Nanobody binder against the Hymenobacter Hpt domain protein: design notes

The target is an Hpt domain-containing protein from the bacterium Hymenobacter, and the sequence used here may be only one domain of it. Hpt domains typically pass phosphoryl groups along bacterial signalling relays through a histidine.

Target sequence: MLARGRVRQNASAPPAPPTTTTIMVFSSPHPAPEVPLYHFDRLGRLGQNPAVVREIKALFVQLVPGQVRELKLAVEAGEWLAAEQGAHSLKSMFGNLGMDEIVAQLRQVEDLARQGTDQRQQQLIVQAIDHTATVVAQCFTQDLQPAH

The site was a largely helical face. It offered greasy side chains such as target Leu43, Leu59 and Met93, with polar or charged ones such as target Glu55, His88 and Asn96 among them. Beside it ran the target's N-terminal segment, which carries several arginines.

The binder was a nanobody, a single antibody domain that makes most of its contacts through three loops, CDR1, CDR2 and CDR3. Residues are numbered sequentially along each chain, not by an antibody scheme.

Starting binder sequence: DVQLVESGGGLVQAGGSLRLSCAASGFTSSYYIDYWGRQAPGKGREWVSGIVSLSSSTAYASSVKGRFTISRDNAKNTLYLQMNNLKPEDTALYYCVKIDLERLFFSDSDDAFEYWGQGTQVTVSS

In silico complex, binder last:
Amino acid sequence: MLARGRVRQNASAPPAPPTTTTIMVFSSPHPAPEVPLYHFDRLGRLGQNPAVVREIKALFVQLVPGQVRELKLAVEAGEWLAAEQGAHSLKSMFGNLGMDEIVAQLRQVEDLARQGTDQRQQQLIVQAIDHTATVVAQCFTQDLQPAH
Amino acid sequence: DVQLVESGGGLVQAGGSLRLSCAASGFTSSYYIDYWGRQAPGKGREWVSGIVSLSSSTAYASSVKGRFTISRDNAKNTLYLQMNNLKPEDTALYYCVKIDLERLFFSDSDDAFEYWGQGTQVTVSS
Repeated sequence: MLARGRVRQNASAPPAPPTTTTIMVFSSPHPAPEVPLYHFDRLGRLGQNPAVVREIKALFVQLVPGQVRELKLAVEAGEWLAAEQGAHSLKSMFGNLGMDEIVAQLRQVEDLARQGTDQRQQQLIVQAIDHTATVVAQCFTQDLQPAH
Repeated sequence: DVQLVESGGGLVQAGGSLRLSCAASGFTSSYYIDYWGRQAPGKGREWVSGIVSLSSSTAYASSVKGRFTISRDNAKNTLYLQMNNLKPEDTALYYCVKIDLERLFFSDSDDAFEYWGQGTQVTVSS
């Protein structure tokens, strides 16, 4: 939760909202209503600045797949303190991207790791998180490519 | 402790140039946003220009595009704003801001992630 006043009272953001990315995400002609895989609305003015959004995507690509891999290895090895800490650390990044299902999954892994139980269930959850993180990283990598 | 110190302001005639510096100390994150803002007397704060750490991508407010250039010297941990063709409406207190993206995204506490300098005055006479 980013309820701190400092986040909402940051210096003035650039005036132009990043409408192109939003249009691409929401213009898909799917027959069922889909929640976007990610969004930047929780970042307030920062999420409206295209240069900031690009930096956030770059940060995700650089760090998150590796951190998910370390979490996966910790669960596989039964290293419960490392698994608890790794799941805890990832919640903020995914939460800031509006990915609440993954945050709930990370909380579940965090709780099970704290108890030192249900290793197989933790492995399945982390595998699902890893798949989604890989898809998002691929999307962000494509978005970061320079336009010709 | 993180500290940002601006310098390089002063009095200059219209059409002139100034280069502002913002020296950072105590900052260790590799992922951050640097920007310059300004505040003219009796007006709200205005974002002027920003640069992001990883890509070094820059952005400018429309009022300064083509006249101002933001840059960063990583060896000196110093942010710059080169201001050319200055106009009386550029008169303001200019301040630098650093946003620590690692603290913003990986912290689950109320830790500060935004640091401000005290500002340096730029006055452009007609």

Everything below, structures and binding effects alike, was computed; nothing was measured. Each step was compared with the current lead, the best design up to that point.

Step 1. With Phe105 to Leu and Ala112 to Pro in place, both in CDR3, the binder was predicted to outperform the starting design, and it became the current lead. Phe105 had sat against target Ile56, Leu59, Met93 and Asn96. Leu105 kept all four, added target Leu43, and made backbone hydrogen bonds to Met93 and Asn96. Pro112 rested on target Ala3, where Ala112 had only brushed Arg6. The whole binder also resettled slightly, with Leu104 gaining a backbone hydrogen bond to target Asn96. The smaller Leu105 may have let the loop sit closer, but the two mutations were not tested apart.

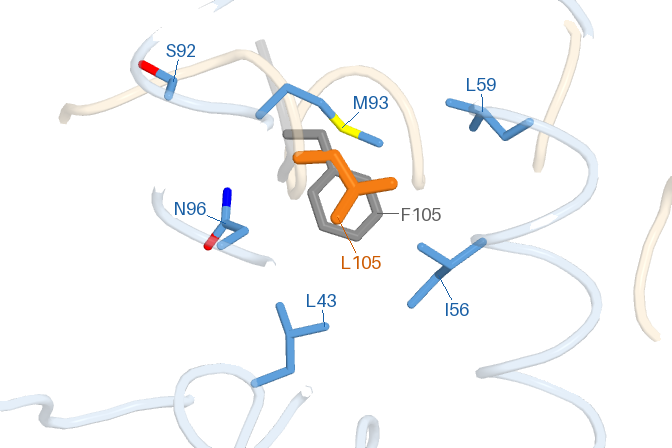
Close-up of Phe105 to Leu, with the old side chain in gray, the new one in orange and target residues Leu43, Ile56, Leu59, Ser92, Met93 and Asn96 in blue. Throughout, dashed lines are the polar contacts of just the one model drawn; the text goes by what most predictions agree on, which may be fewer bonds.

Step 2. The binder was changed by Ser53 to Asn in CDR2 and by Leu104 to Asp, Leu105 to Pro and Tyr115 to Ser in CDR3. What followed for predicted binding was severe impairment, and the current lead stayed. In the lead, Ser53 hydrogen-bonded to target Glu55, Leu104 lay on target Leu43, Leu105 held its greasy pocket and Tyr115 covered target Ala3. The model gave no trustworthy placement for the variant, so its new contacts are unknown. A charged Asp104 beside greasy Leu43 probably suited the site poorly, though four mutations together leave the blame unassigned.

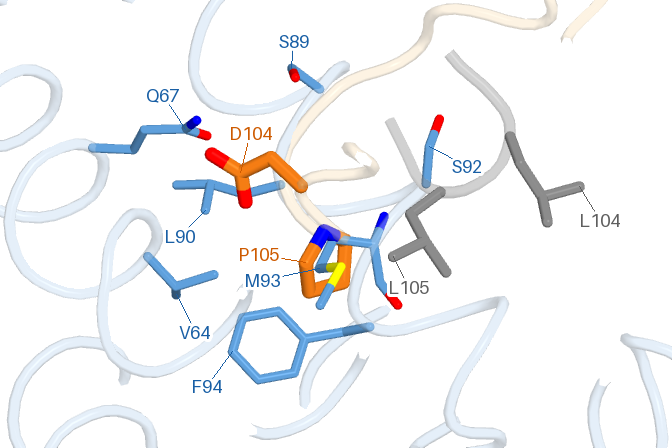
Close-up of Leu105 to Pro and Leu104 to Asp, laid onto the earlier design's pose, with target residues Val64, Gln67, Ser89, Leu90, Ser92, Met93 and Phe94.

Step 3. The predicted effect on affinity of Leu101 to Phe, in CDR3, was strongly detrimental, so the mutation was dropped. Leu101 had lain against target Glu55. With Phe101 the model could no longer place the binder reliably. This was a single mutation, so the predicted loss belongs to it. The likeliest reason is size: the bulkier ring may not have fitted where Leu did.

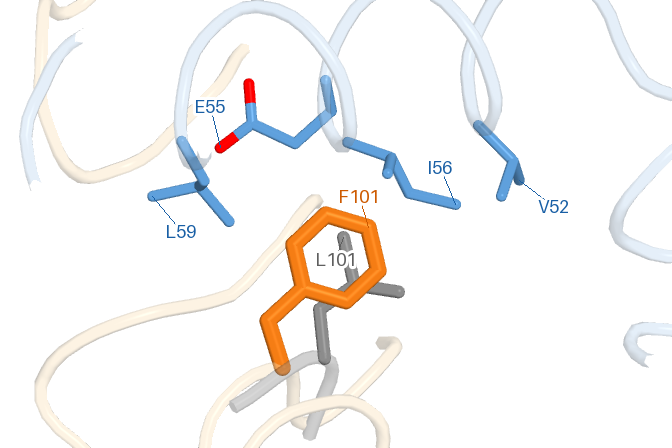
Close-up of Leu101 to Phe, with target residues Val52, Glu55, Ile56 and Leu59.

Step 4. In the presence of Tyr115 to Leu, near the end of CDR3, predicted binding to the target appeared diminished, and the current lead was kept. Tyr115 had covered target Ala3; Leu115 only grazed target Asn10. The binder moved, and with that Tyr31 lost target Gln62, Ser55 lost its backbone hydrogen bond to Glu55, and Leu105 lost Leu43. New contacts from Leu54 and Leu101 to target Leu59 evidently did not make up for this. Leu lacks the broad aromatic ring of Tyr, which may be why it held the N-terminal segment less well.

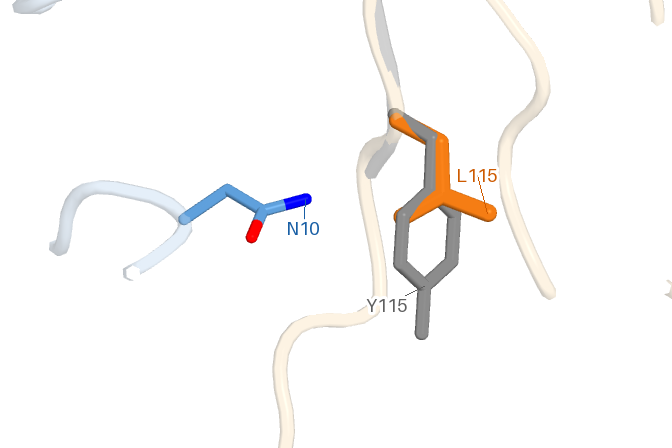
Close-up of Tyr115 to Leu, with the old binder laid onto the new pose and target residue Asn10.

Step 5. For Arg103 to Ile, in CDR3, the predicted binding outlook was negative, and the current lead did not change. Neither Arg103 nor Ile103 had a lasting contact with the target, so nothing at the position itself explains the result. The binder did shift. Tyr31 lost target Gln62, Ser55 its backbone hydrogen bond to Glu55, and Leu105 its contact with Leu43, while Leu54 gained target Leu59 and Gln62. Why a residue without contacts should cause this is not clear from the model.

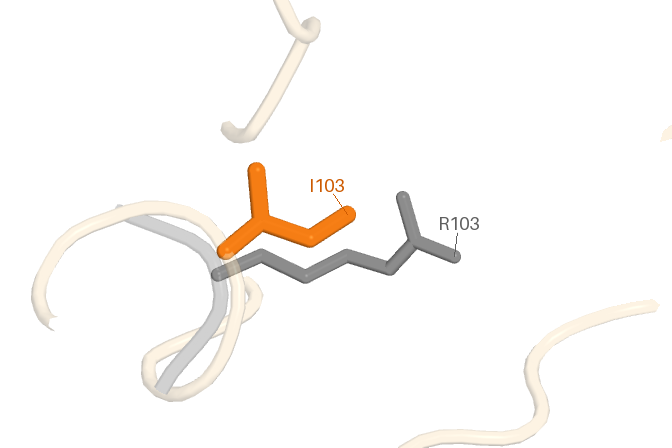
Close-up of Arg103 to Ile, where no target residue was close enough to be drawn.

Step 6. With Ser55 to Ile in CDR2 and Arg103 to Leu, Phe106 to Ser and Phe113 to Ile in CDR3, the binder was predicted to underperform the current lead by a wide margin, and none was kept. Phe106 had been a broad greasy contact, touching target Leu59, Leu63, Val64, Gln67 and Met93. Ser55 had given a backbone hydrogen bond to target Glu55, Phe113 had touched target Val7, and Arg103 had touched nothing. No dependable pose came out for the variant. Small, polar Ser106 could hardly fill the space of Phe, a plausible contributor that was not isolated.

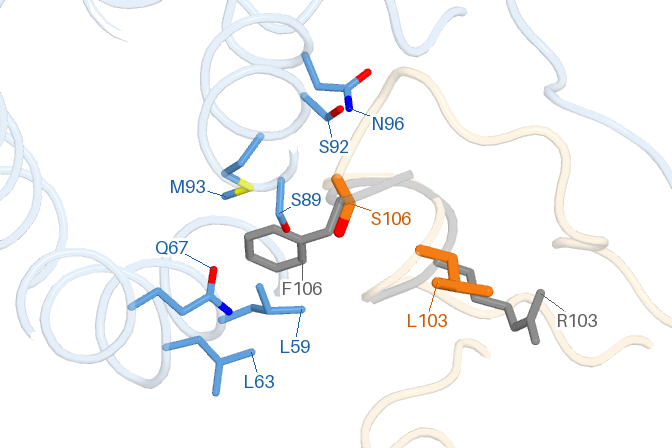
Close-up of Phe106 to Ser and Arg103 to Leu, laid onto the earlier design's pose, with target residues Leu59, Leu63, Gln67, Ser89, Ser92, Met93 and Asn96.

Step 7. The binder was changed by Ile33 to Val in CDR1, Val52 to Lys and Leu54 to Tyr in CDR2, and Phe113 to His in CDR3. What followed for predicted binding was marked impairment, and the current lead stayed. Here the model did show a pose. Lys52 formed a salt bridge with target Glu55, and Tyr54 a side-chain hydrogen bond to the same residue. Against that, Val33 lost target Val52, His113 lost target Val7, Ser53 lost both its hydrogen bonds to Glu55, and Tyr31 lost Gln62. Val is shorter than Ile, which may explain the lost contact at position 33. Extra polar bonds to Glu55 did not rescue the combination.

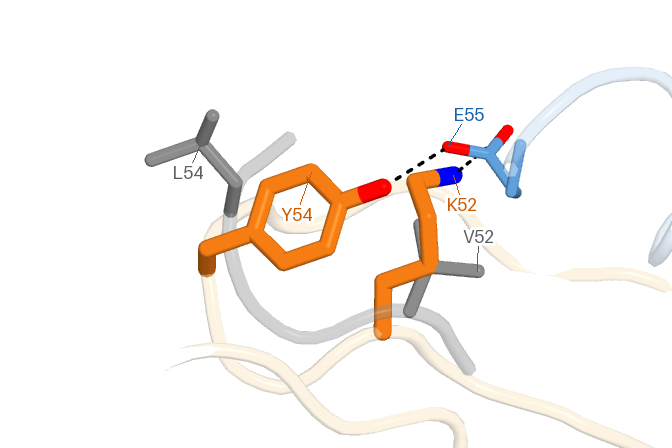
Close-up of Leu54 to Tyr and Val52 to Lys, with the old binder laid onto the new pose and target residue Glu55.

Step 8. The predicted effect on affinity of Leu101 to Tyr with Asp108 to Trp, both in CDR3, was strongly detrimental, and the current lead was retained. Leu101 had lain against target Glu55, and Asp108 had hydrogen-bonded to target His88. The variant had no reliable pose. Trp108 has no negative charge to offer His88, which may have hurt, but Tyr101 was also a large ring where Phe had already failed alone, so the two effects cannot be separated.

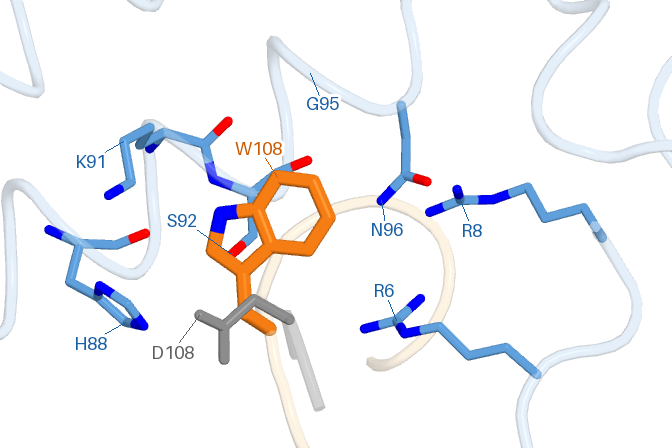
Close-up of Asp108 to Trp, laid onto the earlier design's pose, with target residues Arg6, Arg8, His88, Lys91, Ser92, Gly95 and Asn96.

Step 9. In the presence of Phe113 to Leu, late in CDR3, predicted binding appeared diminished, and the mutation was not carried forward. Phe113 had touched target Val7; Leu113 held nothing lastingly. As the binder moved, Ser53 lost both hydrogen bonds to target Glu55 and Tyr31 lost Gln62. Ile33 gained Glu55, and Leu54 gained target Leu59 and Gln62. Losing the aromatic ring may have loosened this end of the loop.

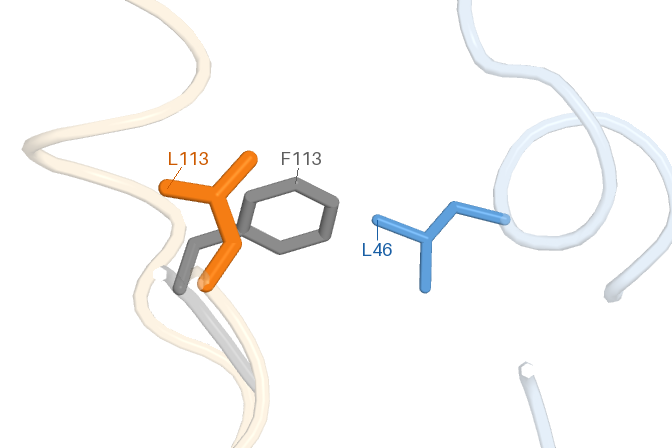
Close-up of Phe113 to Leu, with the old binder laid onto the new pose and target residue Leu46.

Step 10. For Tyr31 to Ser in CDR1, Val52 to Pro and Ser53 to Gly in CDR2, and Leu104 to Ile in CDR3, the predicted binding outlook was strongly negative, and the current lead remained. Tyr31 had covered target Leu59, Gln62 and Leu63, Val52 and Ser53 had both engaged target Glu55, and Leu104 had met target Leu43 and Asn96. No believable pose emerged. Ser31 is probably too small to cover what Tyr did, but the share of each mutation is unknown.

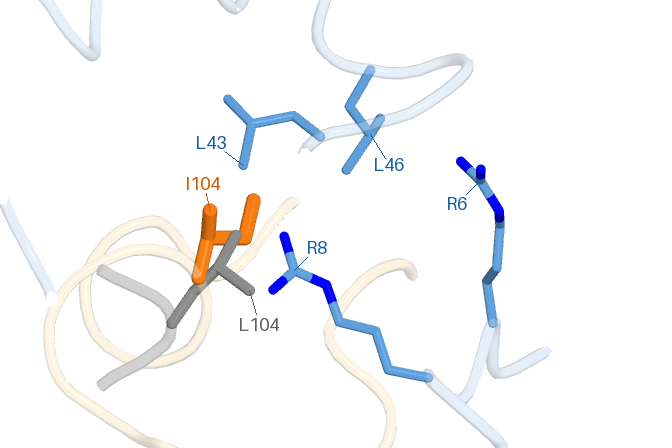
Close-up of Leu104 to Ile, with target residues Arg6, Arg8, Leu43 and Leu46.

Step 11. With Ser53 to Asp in CDR2 and Leu105 to Phe, Phe106 to Tyr and Ser107 to His in CDR3, the binder was predicted to fall far short of the current lead, which stayed. Ser53 had hydrogen-bonded to target Glu55, Leu105 and Phe106 had filled the greasy centre of the site, and Ser107 had only skimmed target Ser92. The variant could not be placed with confidence. Asp53 would bring a negative charge near the negative Glu55, a likely but unproven source of trouble among four mutations.

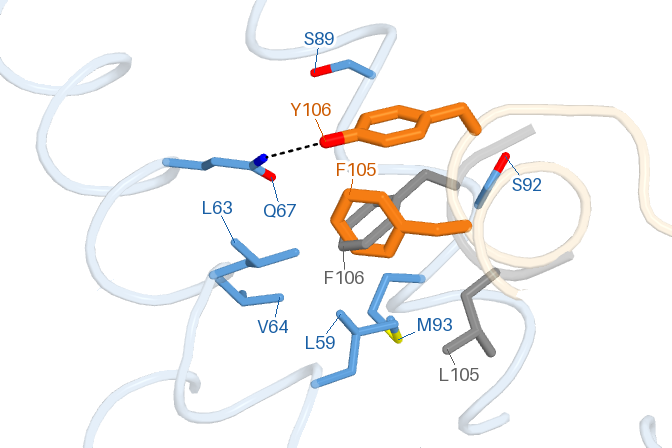
Close-up of Leu105 to Phe and Phe106 to Tyr, with target residues Leu59, Leu63, Val64, Gln67, Ser89, Ser92 and Met93.

Step 12. The binder was changed by Leu104 to His, in CDR3. What followed for predicted binding was severe impairment, and the mutation was rejected. Leu104 had lain on target Leu43 and made a backbone hydrogen bond to target Asn96; with His104 the pose was no longer reliable. As the only mutation, it carries the predicted loss by itself. A polar ring is probably a poor partner for greasy Leu43.

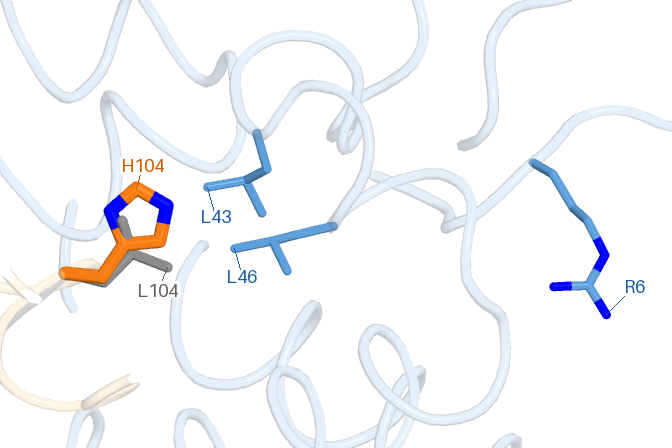
Close-up of Leu104 to His, with target residues Arg6, Leu43 and Leu46.

Step 13. The predicted effect on affinity of Tyr31 to Phe, in CDR1, was beneficial, and the variant became the current lead. Tyr31 had covered target Leu59, Gln62 and Leu63. Phe31 kept these and added target Ala58. After a small shift, Phe106 also reached target Ser89, while Ser53 lost its backbone hydrogen bond to Glu55. The two side chains differ only by a hydroxyl group, and its removal probably suited this mostly greasy patch.

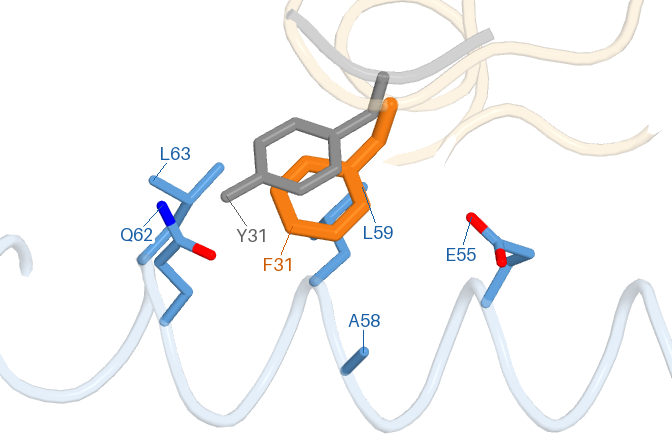
Close-up of Tyr31 to Phe, with target residues Glu55, Ala58, Leu59, Gln62 and Leu63.

Step 14. In the presence of Ile33 to Tyr, in CDR1, predicted binding to the target appeared enhanced, and this variant took over as the current lead. Ile33 had touched only target Val52. Tyr33 kept Val52, added target Leu46 and formed a side-chain hydrogen bond to target Asn49. Ser53 also regained its backbone hydrogen bond to Glu55. The larger ring probably reached more of the target than Ile could.

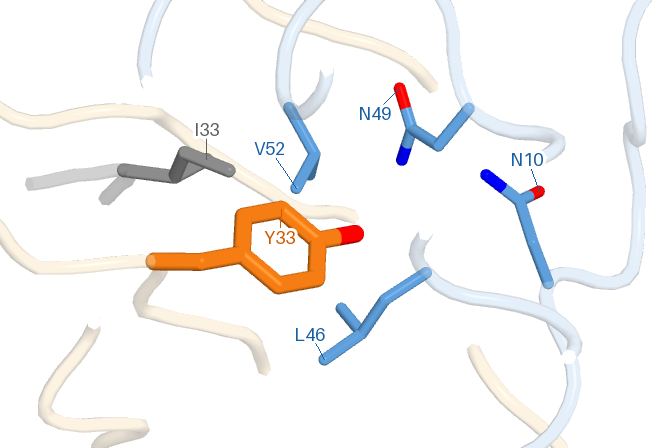
Close-up of Ile33 to Tyr, with target residues Asn10, Leu46, Asn49 and Val52.

Step 15. For Phe113 to Tyr, in CDR3, the predicted binding outlook was neutral, and the current lead was left as it was. By this stage Phe113 only skimmed target Arg4, Gly5 and Arg6, and Tyr113 made no lasting contact either. With so little held before or after, a near-equal result is unsurprising, although the binder did shift a little.

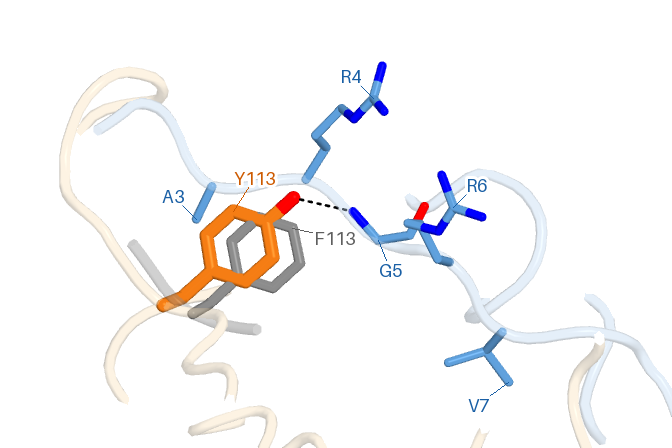
Close-up of Phe113 to Tyr, with target residues Ala3, Arg4, Gly5, Arg6 and Val7.

Step 16. With Leu54 to Val and Ser55 to Thr in CDR2, and Ser107 to Gly and Phe113 to Tyr in CDR3, the binder was predicted to outperform the current lead, and it replaced it. Val54 kept the backbone hydrogen bond to target Glu55 and also lay against that residue. Thr55 bonded to Glu55 through both backbone and side chain, where Ser55 had only grazed it. Gly107 made a backbone hydrogen bond to target Ser92, and Tyr113 now rested on target Arg8. Since Tyr113 alone had been neutral on this same lead, the predicted gain probably needed one or more of the other three, but which is unresolved.

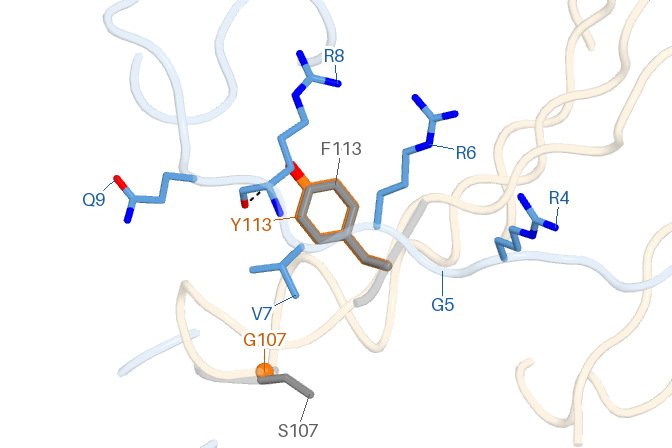
Close-up of Phe113 to Tyr and Ser107 to Gly, with target residues Arg4, Gly5, Arg6, Val7, Arg8 and Gln9.

The design from step 16 was the best overall. It was predicted to bind far better than the starting binder, with a confidently modelled interface.

Final binder sequence: DVQLVESGGGLVQAGGSLRLSCAASGFTSSFYYDYWGRQAPGKGREWVSGIVSVTSSTAYASSVKGRFTISRDNAKNTLYLQMNNLKPEDTALYYCVKIDLERLLFGDSDDPYEYWGQGTQVTVSS

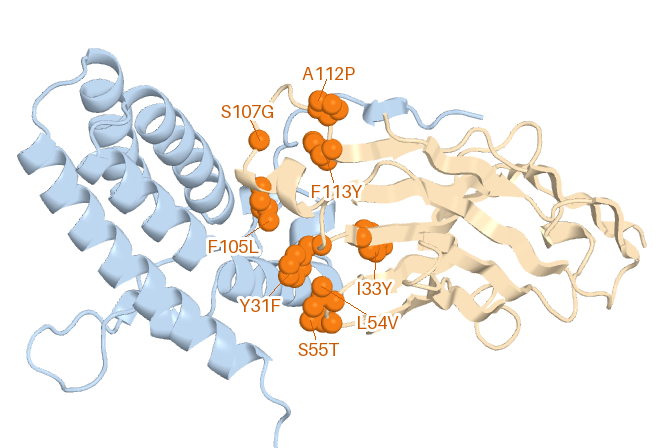
The whole final complex, with the target in pale blue, the binder in pale orange and the side chains that differ from the start as orange spheres.

What this target wants from a binder, as far as the predictions go, is a greasy core with a polar rim. In CDR1 they favoured Phe at position 31, over target Ala58, Leu59, Gln62 and Leu63, and Tyr at 33, against target Leu46 and Val52; both were tested singly. In CDR3 they favoured Leu at 101, where Phe alone failed, and Leu at 104, where His alone failed. Leu105 and Phe106 filled the centre, around target Leu59 and Met93, but their replacements were tried only in groups, so the preference there is less certain.

Around target Glu55, the predictions favoured small CDR2 residues that can hydrogen-bond, Ser53 and Thr55, beside compact Val52 and Val54. Asn, Gly and Asp at 53 appeared only in failed groups, and Lys52 was no help in its group despite a salt bridge. Asp108 paired with target His88 in the final model, and its one replacement, Trp, failed alongside another mutation.

Towards the target's N-terminal segment, an aromatic residue was favoured at 113, where Tyr equalled Phe but Leu did worse, and Tyr was favoured over Leu at 115. Arg103 was best left alone, for reasons the contacts do not show. The main things to avoid were larger rings at 101, polar side chains at 104 and, more tentatively, negative charge near Glu55.